The target was the antitoxin HicB from Rothia, modelled with this sequence: MSIPREKLYTYRVEWSEEDQEFVGTVAEFPSLSCLADSSLDALSGIQQVVLQAIDILEEEGKPVPEP

The starting antibody Fv, with its heavy chain (HC) and light chain (LC) each numbered sequentially, was: VH: QVQLVQSGAEVKKPGASVKVSCKAFGYTFTSAKIHWVRQAPGQGLEWVGWIKPSSGYTKYAQKFQGRVTMTRDTSISTAYMELSRLRSDDTAVYYCARFPKRTPIRALDVWGQGTMVTVSS VL: DIQMTQSPSSVSASVGDRVTIACRASQDISGKLNWYQQRPGKAPQLLIYAAEFLLSGVPSRFSGSGSGTDFTLTINSLQPEDFATYYCQQHYSSPLTFGGGTKLEIK

The predicted pose of the binder on its target:
């Protein structure tokens, strides 16, 4: 069994004083982010955002960034 | 349906204050920030600030710092924006808008209908 | 503050035309750009988030593209309901800033 594709991207979670939220980001999709109340929720959230983005890009026939 | 409903139009004299309300329906009020954006007649959109309803934390555009106060009452799912020491150039439509979290949509996805505030002598 | 410059400020077009609206940021905003449509007398409505993703329910004739500082909204085969003012907006940093708007008028 292969590792799910969205798990292979490069994620970062940090506190944003500006947003007053934890922010999940992903290097390969620089326009995407996810705000959450905890670091763990920000990480799981941005991974779900990436999953949804992949589905949309594939449905539209657009390229998906490589991990 | 997710909806933001604002209070009615206001006419004020220079130097007065105005308080606009924004009542949220159809979602958990504390799960998203409320932003305020204004639009002078015939002009573009200008960001005023936001409130995080869960904590009451606010951030204001520098232009409004010292004149604007944003508050909320979570028991009635309502946000407020109060602008003091009004001037004629504060005449605008004031919108509240939702900025959600835990979603790919990092944008103002739902807007209130707007509240016209007219400041005239 | 990040300044957002839209061009053109207005454009006249006919139903069925293809229209392109440009938005330039004063610095790299990492694709953190939204597009809104505002019909006369109405509140703005979100069309596109993260530069390229259509909000659910937005017609596929709308598309967004761009990166870095340069972004584009394209409307294919204009419909009567598309005649409105369009705004770009960055959420990379506070304050949130909007472009000056592009008014799309019927020819």
């Amino acid at each position: 069994m292969s590792i799910p594709r969205e798990k292979l991207y490069t994620y970062r979670v940090e506190w944003s004083e500006e947003d007053q939220e934890f922010v999940g980001t992903v290097a390969e999709f620089p326009s995407l982010s996810c705000l959450a109340d905890s670091s763990l929720d920000a990480l799981s959230g941005i991974q779900q955002v990436v999953l949804q983005a992949i589905d949309i890009l594939e449905e539209e026939g657009k390229p998906v960034p490589e991990p | 349906q997710v909806q933001l409903v604002q209070s009615g139009a206001e006419v004020k004299k220079p130097g007065a204050s105005v308080k606009v309300s924004c009542k949220a329906f159809g979602y958990t009020f504390t799960s998203a920030k409320i932003h305020w954006v204004r639009q002078a007649p015939g002009q573009g959109l200008e960001w005023v600030g936001w409130i995080k309803p869960s904590s009451g934390y606010t951030k204001y555009a520098q232009k409004f710092q010292g004149r604007v106060t944003m508050t909320r009452d979570t028991s009635i799912s309502t946000a407020y924006m109060e602008l003091s020491r009004l001037r004629s150039d504060d005449t605008a439509v004031y919108y509240c808008a939702r900025f959600p979290k835990r979603t790919p949509i990092r944008a103002l996805d739902v807007w209130g209908q707007g509240t016209m505030v007219t400041v005239s002598s | 503050d990040i300044q957002m410059t839209q061009s053109p400020s207005s454009v006249s077009a006919s139903v069925g035309d293809r229209v392109t609206i440009a938005c330039r940021a004063s610095q790299d905003i990492s694709g953190k750009l939204n597009w809104y449509q505002q019909r006369p007398g109405k509140a703005p409505q979100l069309l596109i988030y993260a530069a390229e993703f259509l909000l659910s329910g937005v017609p596929s004739r709308f598309s967004g593209s761009g990166s870095g500082t340069d972004f584009t909204l394209t409307i294919n085969s204009l419909q009567p309901e598309d005649f409105a003012t369009y705004y770009c907006q960055q959420h990379y940093s506070s304050p949130l800033t909007f472009g000056g708007g592009t008014k799309l008028e019927i020819k």

All structures and binding effects described here were predicted by computation, and none was measured.

The predicted effect of HC Y57L on affinity was neutral. In CDR-H2, leucine rested against target Gln20 as tyrosine had, suggesting that this contact needed no aromatic ring. HC Lys59 and LC Ser94 lost their packing against target Glu18 at no evident cost, and the starting design remained the baseline.

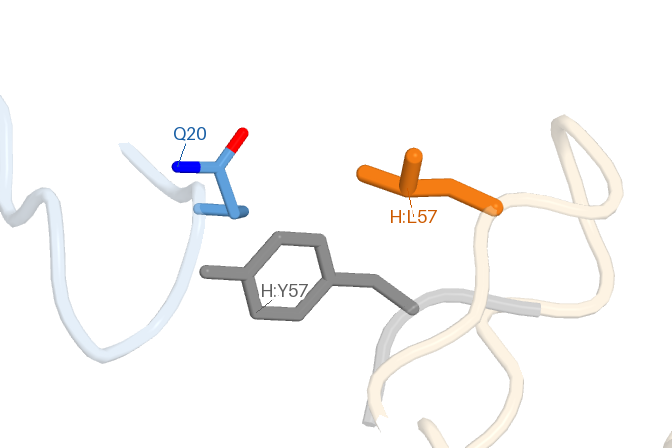
HC Y57L beside target Gln20, with the old side chain in gray, the new one in orange and target residues in blue. The close-ups each come from a single predicted structure, whose polar contacts are dashed; the text goes by what most predictions agree on, which may be fewer bonds.

The LC S93N variant, modelled in complex with the target, seemed no different as a binder and was not kept. Serine and asparagine alike only grazed target Glu18 from this CDR-L3 position.

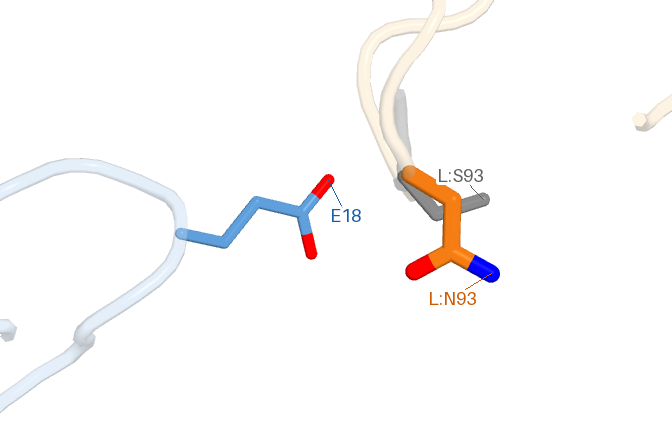
LC S93N beside target Glu18.

For the variant combining HC K33Y, Y57M and R102E with LC E52K, predicted binding strength shrank sharply. In the baseline, HC Lys33 and Arg102 formed salt bridges with target Glu21 and Asp41, respectively. The variant could not be placed reliably on the target, so its contacts were unknown. Removing one positive charge and reversing another plausibly suited this acidic surface poorly, but no single mutation could be blamed.

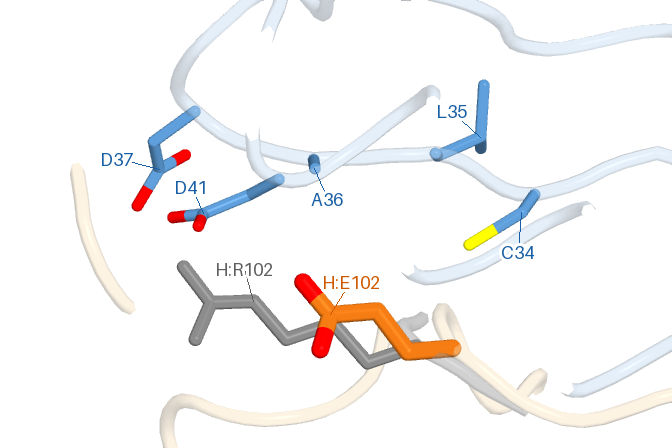
HC R102E with target Leu35, Asp37 and Asp41.

The expected effect of HC K33R, Y57H and R102N together with LC F53I was detrimental. In CDR-H3, Asn102 lay against target Cys34, without arginine's salt bridge to Asp41 or its backbone hydrogen bond to Leu35. In CDR-L2, Phe53 had covered target Leu32, Ala53, Ile56 and Leu57, whereas isoleucine reached only Ile56. HC Arg33 and His57 preserved their predecessors' contacts, making the other two mutations the likelier causes.

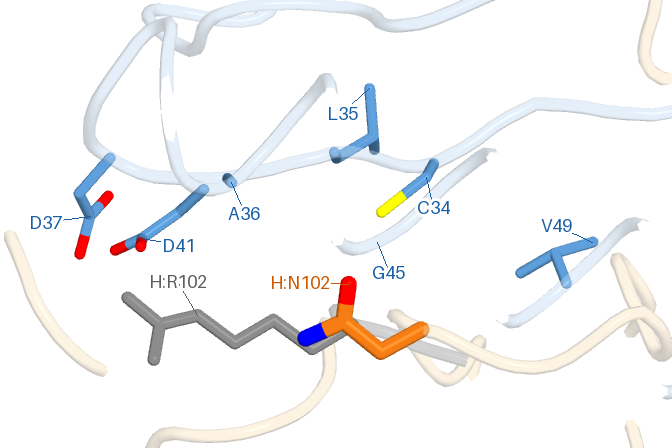
HC R102N with target Cys34, Leu35 and Asp41.

Modelled with the target, the LC F53W variant appeared to be a stronger binder and became the baseline. Tryptophan covered the same four hydrophobic target residues, three of them helical, and added a hydrogen bond to target Ser31. Its broader ring, which carries a hydrogen-bond donor, probably outweighed losses elsewhere, including the bond from LC Lys32 to the backbone of target Pro30.

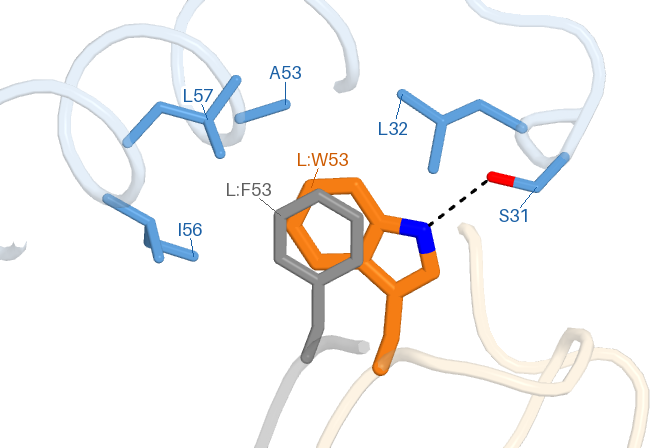
LC F53W with target Ser31, Leu32, Ala53, Ile56 and Leu57.

For the HC K52H, K101F, R102H and P104F variant, computed binding strength fell steeply. The three basic residues had formed salt bridges to target Glu21, Asp37 and Asp41, and their replacements formed none. HC His52 hydrogen-bonded to target Glu21 and both phenylalanines found surfaces to lie against, but this apparently could not replace charge pairing. Bulk at HC position 104 may also have contributed.

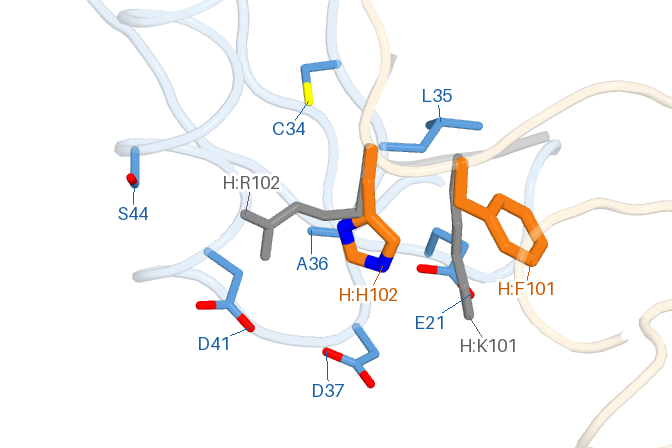
HC R102H and K101F with target Glu21, Leu35, Asp37 and Asp41.

The predicted effect of LC W53S on affinity was detrimental. Serine made no stable contact with the target, leaving the hydrophobic patch around Ile56 without the ring that had covered it. The backbone hydrogen bond to target Leu35 also moved from HC Arg102 to Lys101. Tryptophan was retained.

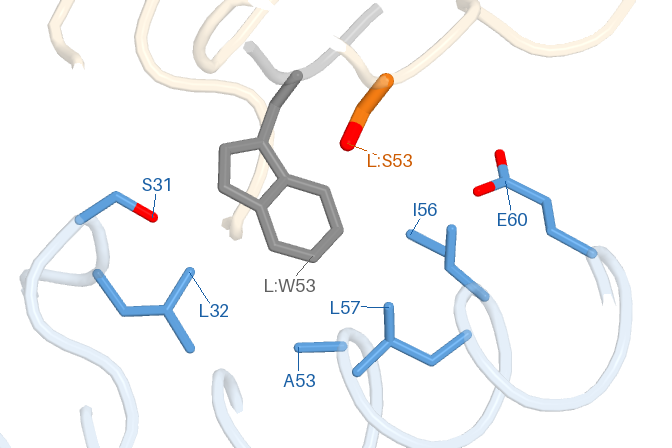
LC W53S with target Ser31, Leu32, Ala53, Ile56 and Leu57.

The HC R106M variant seemed a weaker binder in the modelled complex. This CDR-H3 arginine had formed a salt bridge with target Asp19 and a hydrogen bond with Ser33. Methionine lay against target Ser33 and Leu35 but made neither bond, suggesting that the site preferred a polar partner. HC Lys59 also lost its salt bridge to target Glu18.

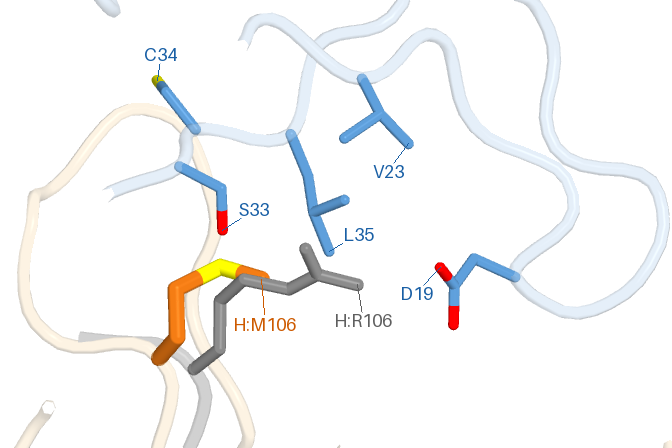
HC R106M with target Asp19, Ser33 and Leu35.

For the HC P104Y variant, predicted binding strength dropped greatly. Proline had sat against target Val49, whereas tyrosine lay farther along, on Gln52 and Ile56. HC Arg102 lost both its salt bridge to target Asp41 and its backbone bond to Leu35, the latter passing to HC Lys101. The large ring probably pushed CDR-H3 out of position.

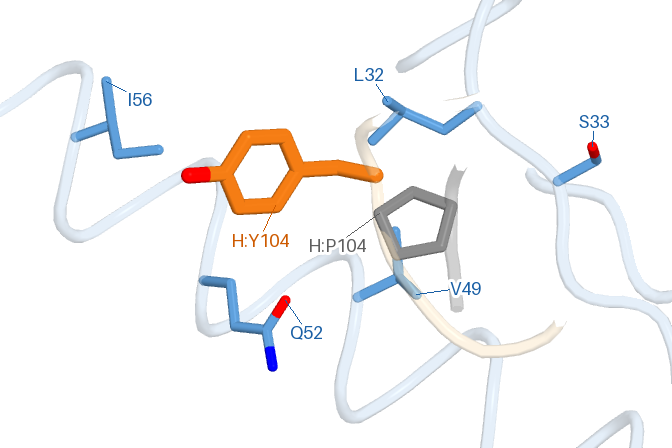
HC P104Y with target Val49, Gln52 and Ile56.

The computed effect of LC E52L on affinity was unfavorable. In the baseline, this CDR-L2 glutamate hydrogen-bonded to target Ser31. Leucine, whose side chain cannot form such a bond, found no lasting contact in its place, which likely explained the decline.

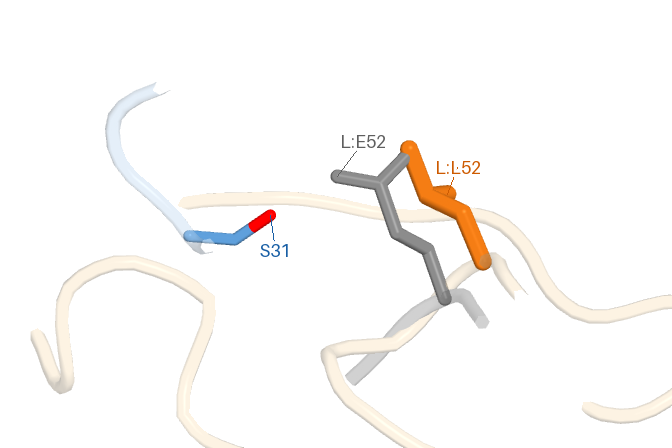
LC E52L beside target Ser31.

The LC S93N variant, now modelled on the baseline containing LC Trp53, again seemed no different as a binder. Neither residue did more than brush target Glu18, and serine stayed.

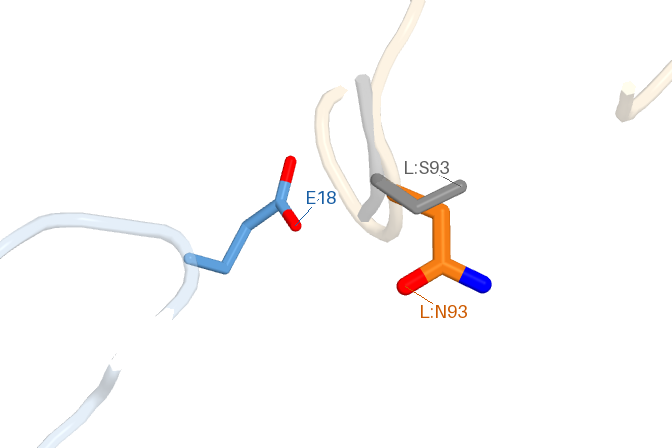
LC S93N with target Glu18.

For the HC P104A variant, predicted binding strength grew, and it became the baseline. Alanine touched target Val49 just as proline had, so the contacts did not explain the gain. Possibly a small residue without proline's backbone constraint let CDR-H3 settle with less strain.

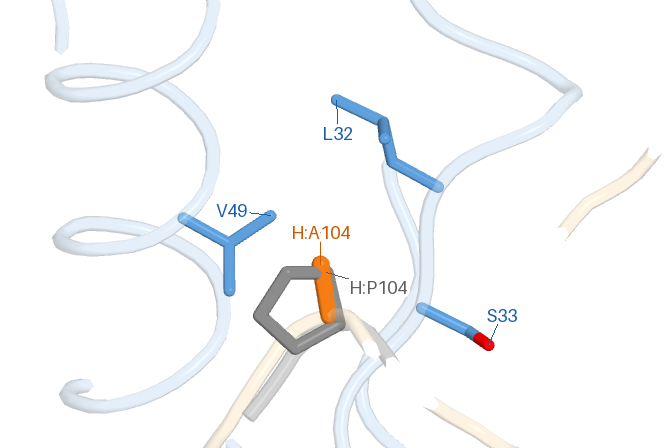
HC P104A with target Leu32, Ser33 and Val49.

The expected effect of HC T103W on affinity was strongly detrimental. Threonine had only skimmed target Ser33, Cys34 and Val49, and tryptophan merely skimmed Ser33. However, the backbone bond to target Leu35 again slipped from HC Arg102 to Lys101, and HC Trp50 lost its packing against target Gln20. A position with little direct contact could apparently still lack room for a large side chain.

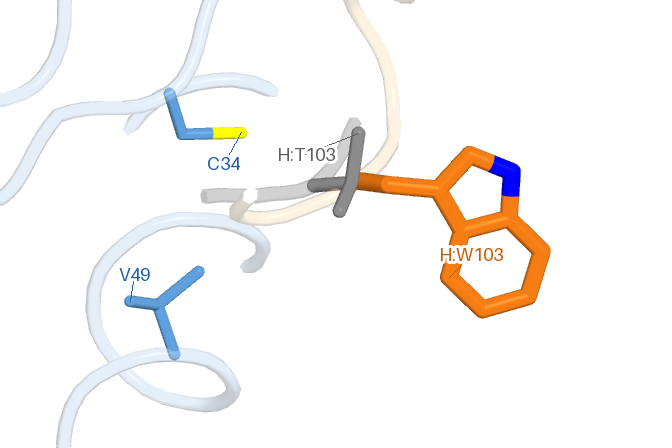
HC T103W with target Cys34 and Val49.

The variant carrying HC Y57L and R102K with LC A50L and E52D appeared a far weaker binder when modelled. HC Lys102 kept the backbone bond to target Leu35 but not the salt bridge to Asp41, and LC Asp52 lost the hydrogen bond to target Ser31. Both mutations conserved charge while shortening the side chain, so reach may have mattered. LC Leu50 made only marginal contact with target Ser31, where alanine had fitted closely, and LC Trp53 lost contact with target Leu57. HC Y57L had earlier been neutral alone, but the other three effects could not be separated.

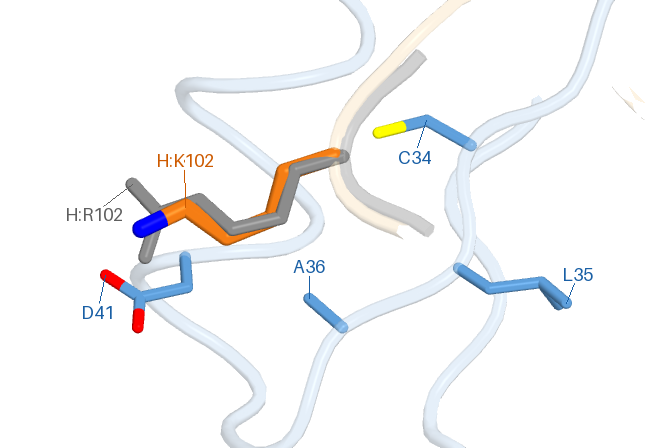
HC R102K with target Leu35, Ala36 and Asp41.

For the variant combining HC Y57V, K59R and R106N with LC S94G, predicted binding strength increased, and all four mutations were kept. HC Asn106 gave up the salt bridge to target Asp19 but hydrogen-bonded to both the side chain and backbone of Ser33, supplying polar contacts that methionine had lacked. HC Arg59 bonded to the backbone of target Glu17 instead of engaging Glu18, HC Val57 still rested on target Gln20, and LC Gly94 retained only the backbone bond to target Glu18. HC Lys33 lost its salt bridge to target Glu21. The gain could not be assigned to any one mutation.

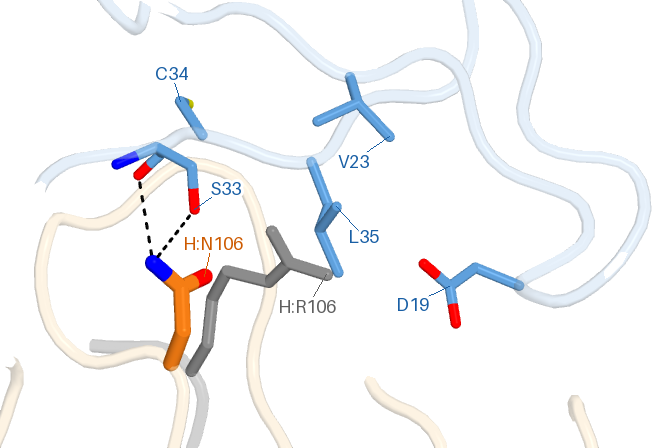
HC R106N with target Asp19, Ser33 and Leu35.

This variant was the best overall and was predicted to bind far more strongly than the starting design. It carried HC Y57V, K59R, P104A and R106N with LC F53W and S94G, giving the sequence: VH: QVQLVQSGAEVKKPGASVKVSCKAFGYTFTSAKIHWVRQAPGQGLEWVGWIKPSSGVTRYAQKFQGRVTMTRDTSISTAYMELSRLRSDDTAVYYCARFPKRTAINALDVWGQGTMVTVSS VL: DIQMTQSPSSVSASVGDRVTIACRASQDISGKLNWYQQRPGKAPQLLIYAAEWLLSGVPSRFSGSGSGTDFTLTINSLQPEDFATYYCQQHYSGPLTFGGGTKLEIK

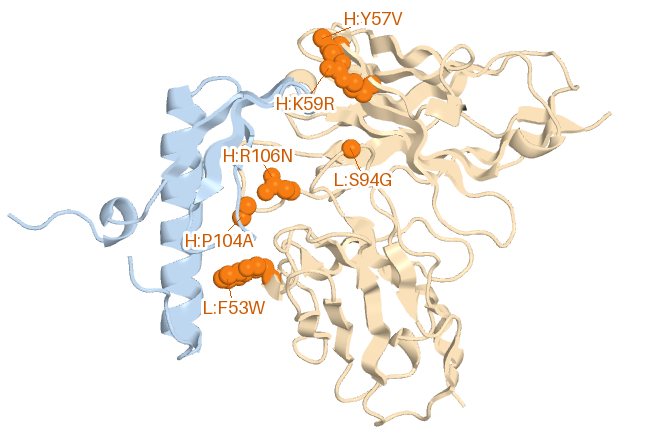
The final complex, with the target in pale blue, the binder in pale orange and side chains that differ from the start as orange spheres.

Taken together, the predictions favored a binder that met the target's acidic residues with positive charge and its hydrophobic patch with a large aromatic ring. HC Lys52 and Lys101 paired with target Glu21 and Asp37, while HC Arg102 reached target Asp41 and bonded backbone to backbone with the strand at Leu35, although these basic residues were only ever changed in combinations. At LC position 53, tryptophan was the best residue tried against target Leu32, Ala53, Ile56 and Leu57. The models also favored compact residues at HC positions 103 and 104, a hydrogen-bonding side chain at HC position 106 facing target Ser33, and glutamate at LC position 52. HC position 57 and LC position 93 tolerated the single mutations tried. The changes to avoid, by these predictions, were stripping charge from the basic cluster, shrinking the LC aromatic residue, replacing the polar partners of target Ser31 and Ser33 with hydrophobic ones, and crowding HC positions 103 and 104 with bulky rings.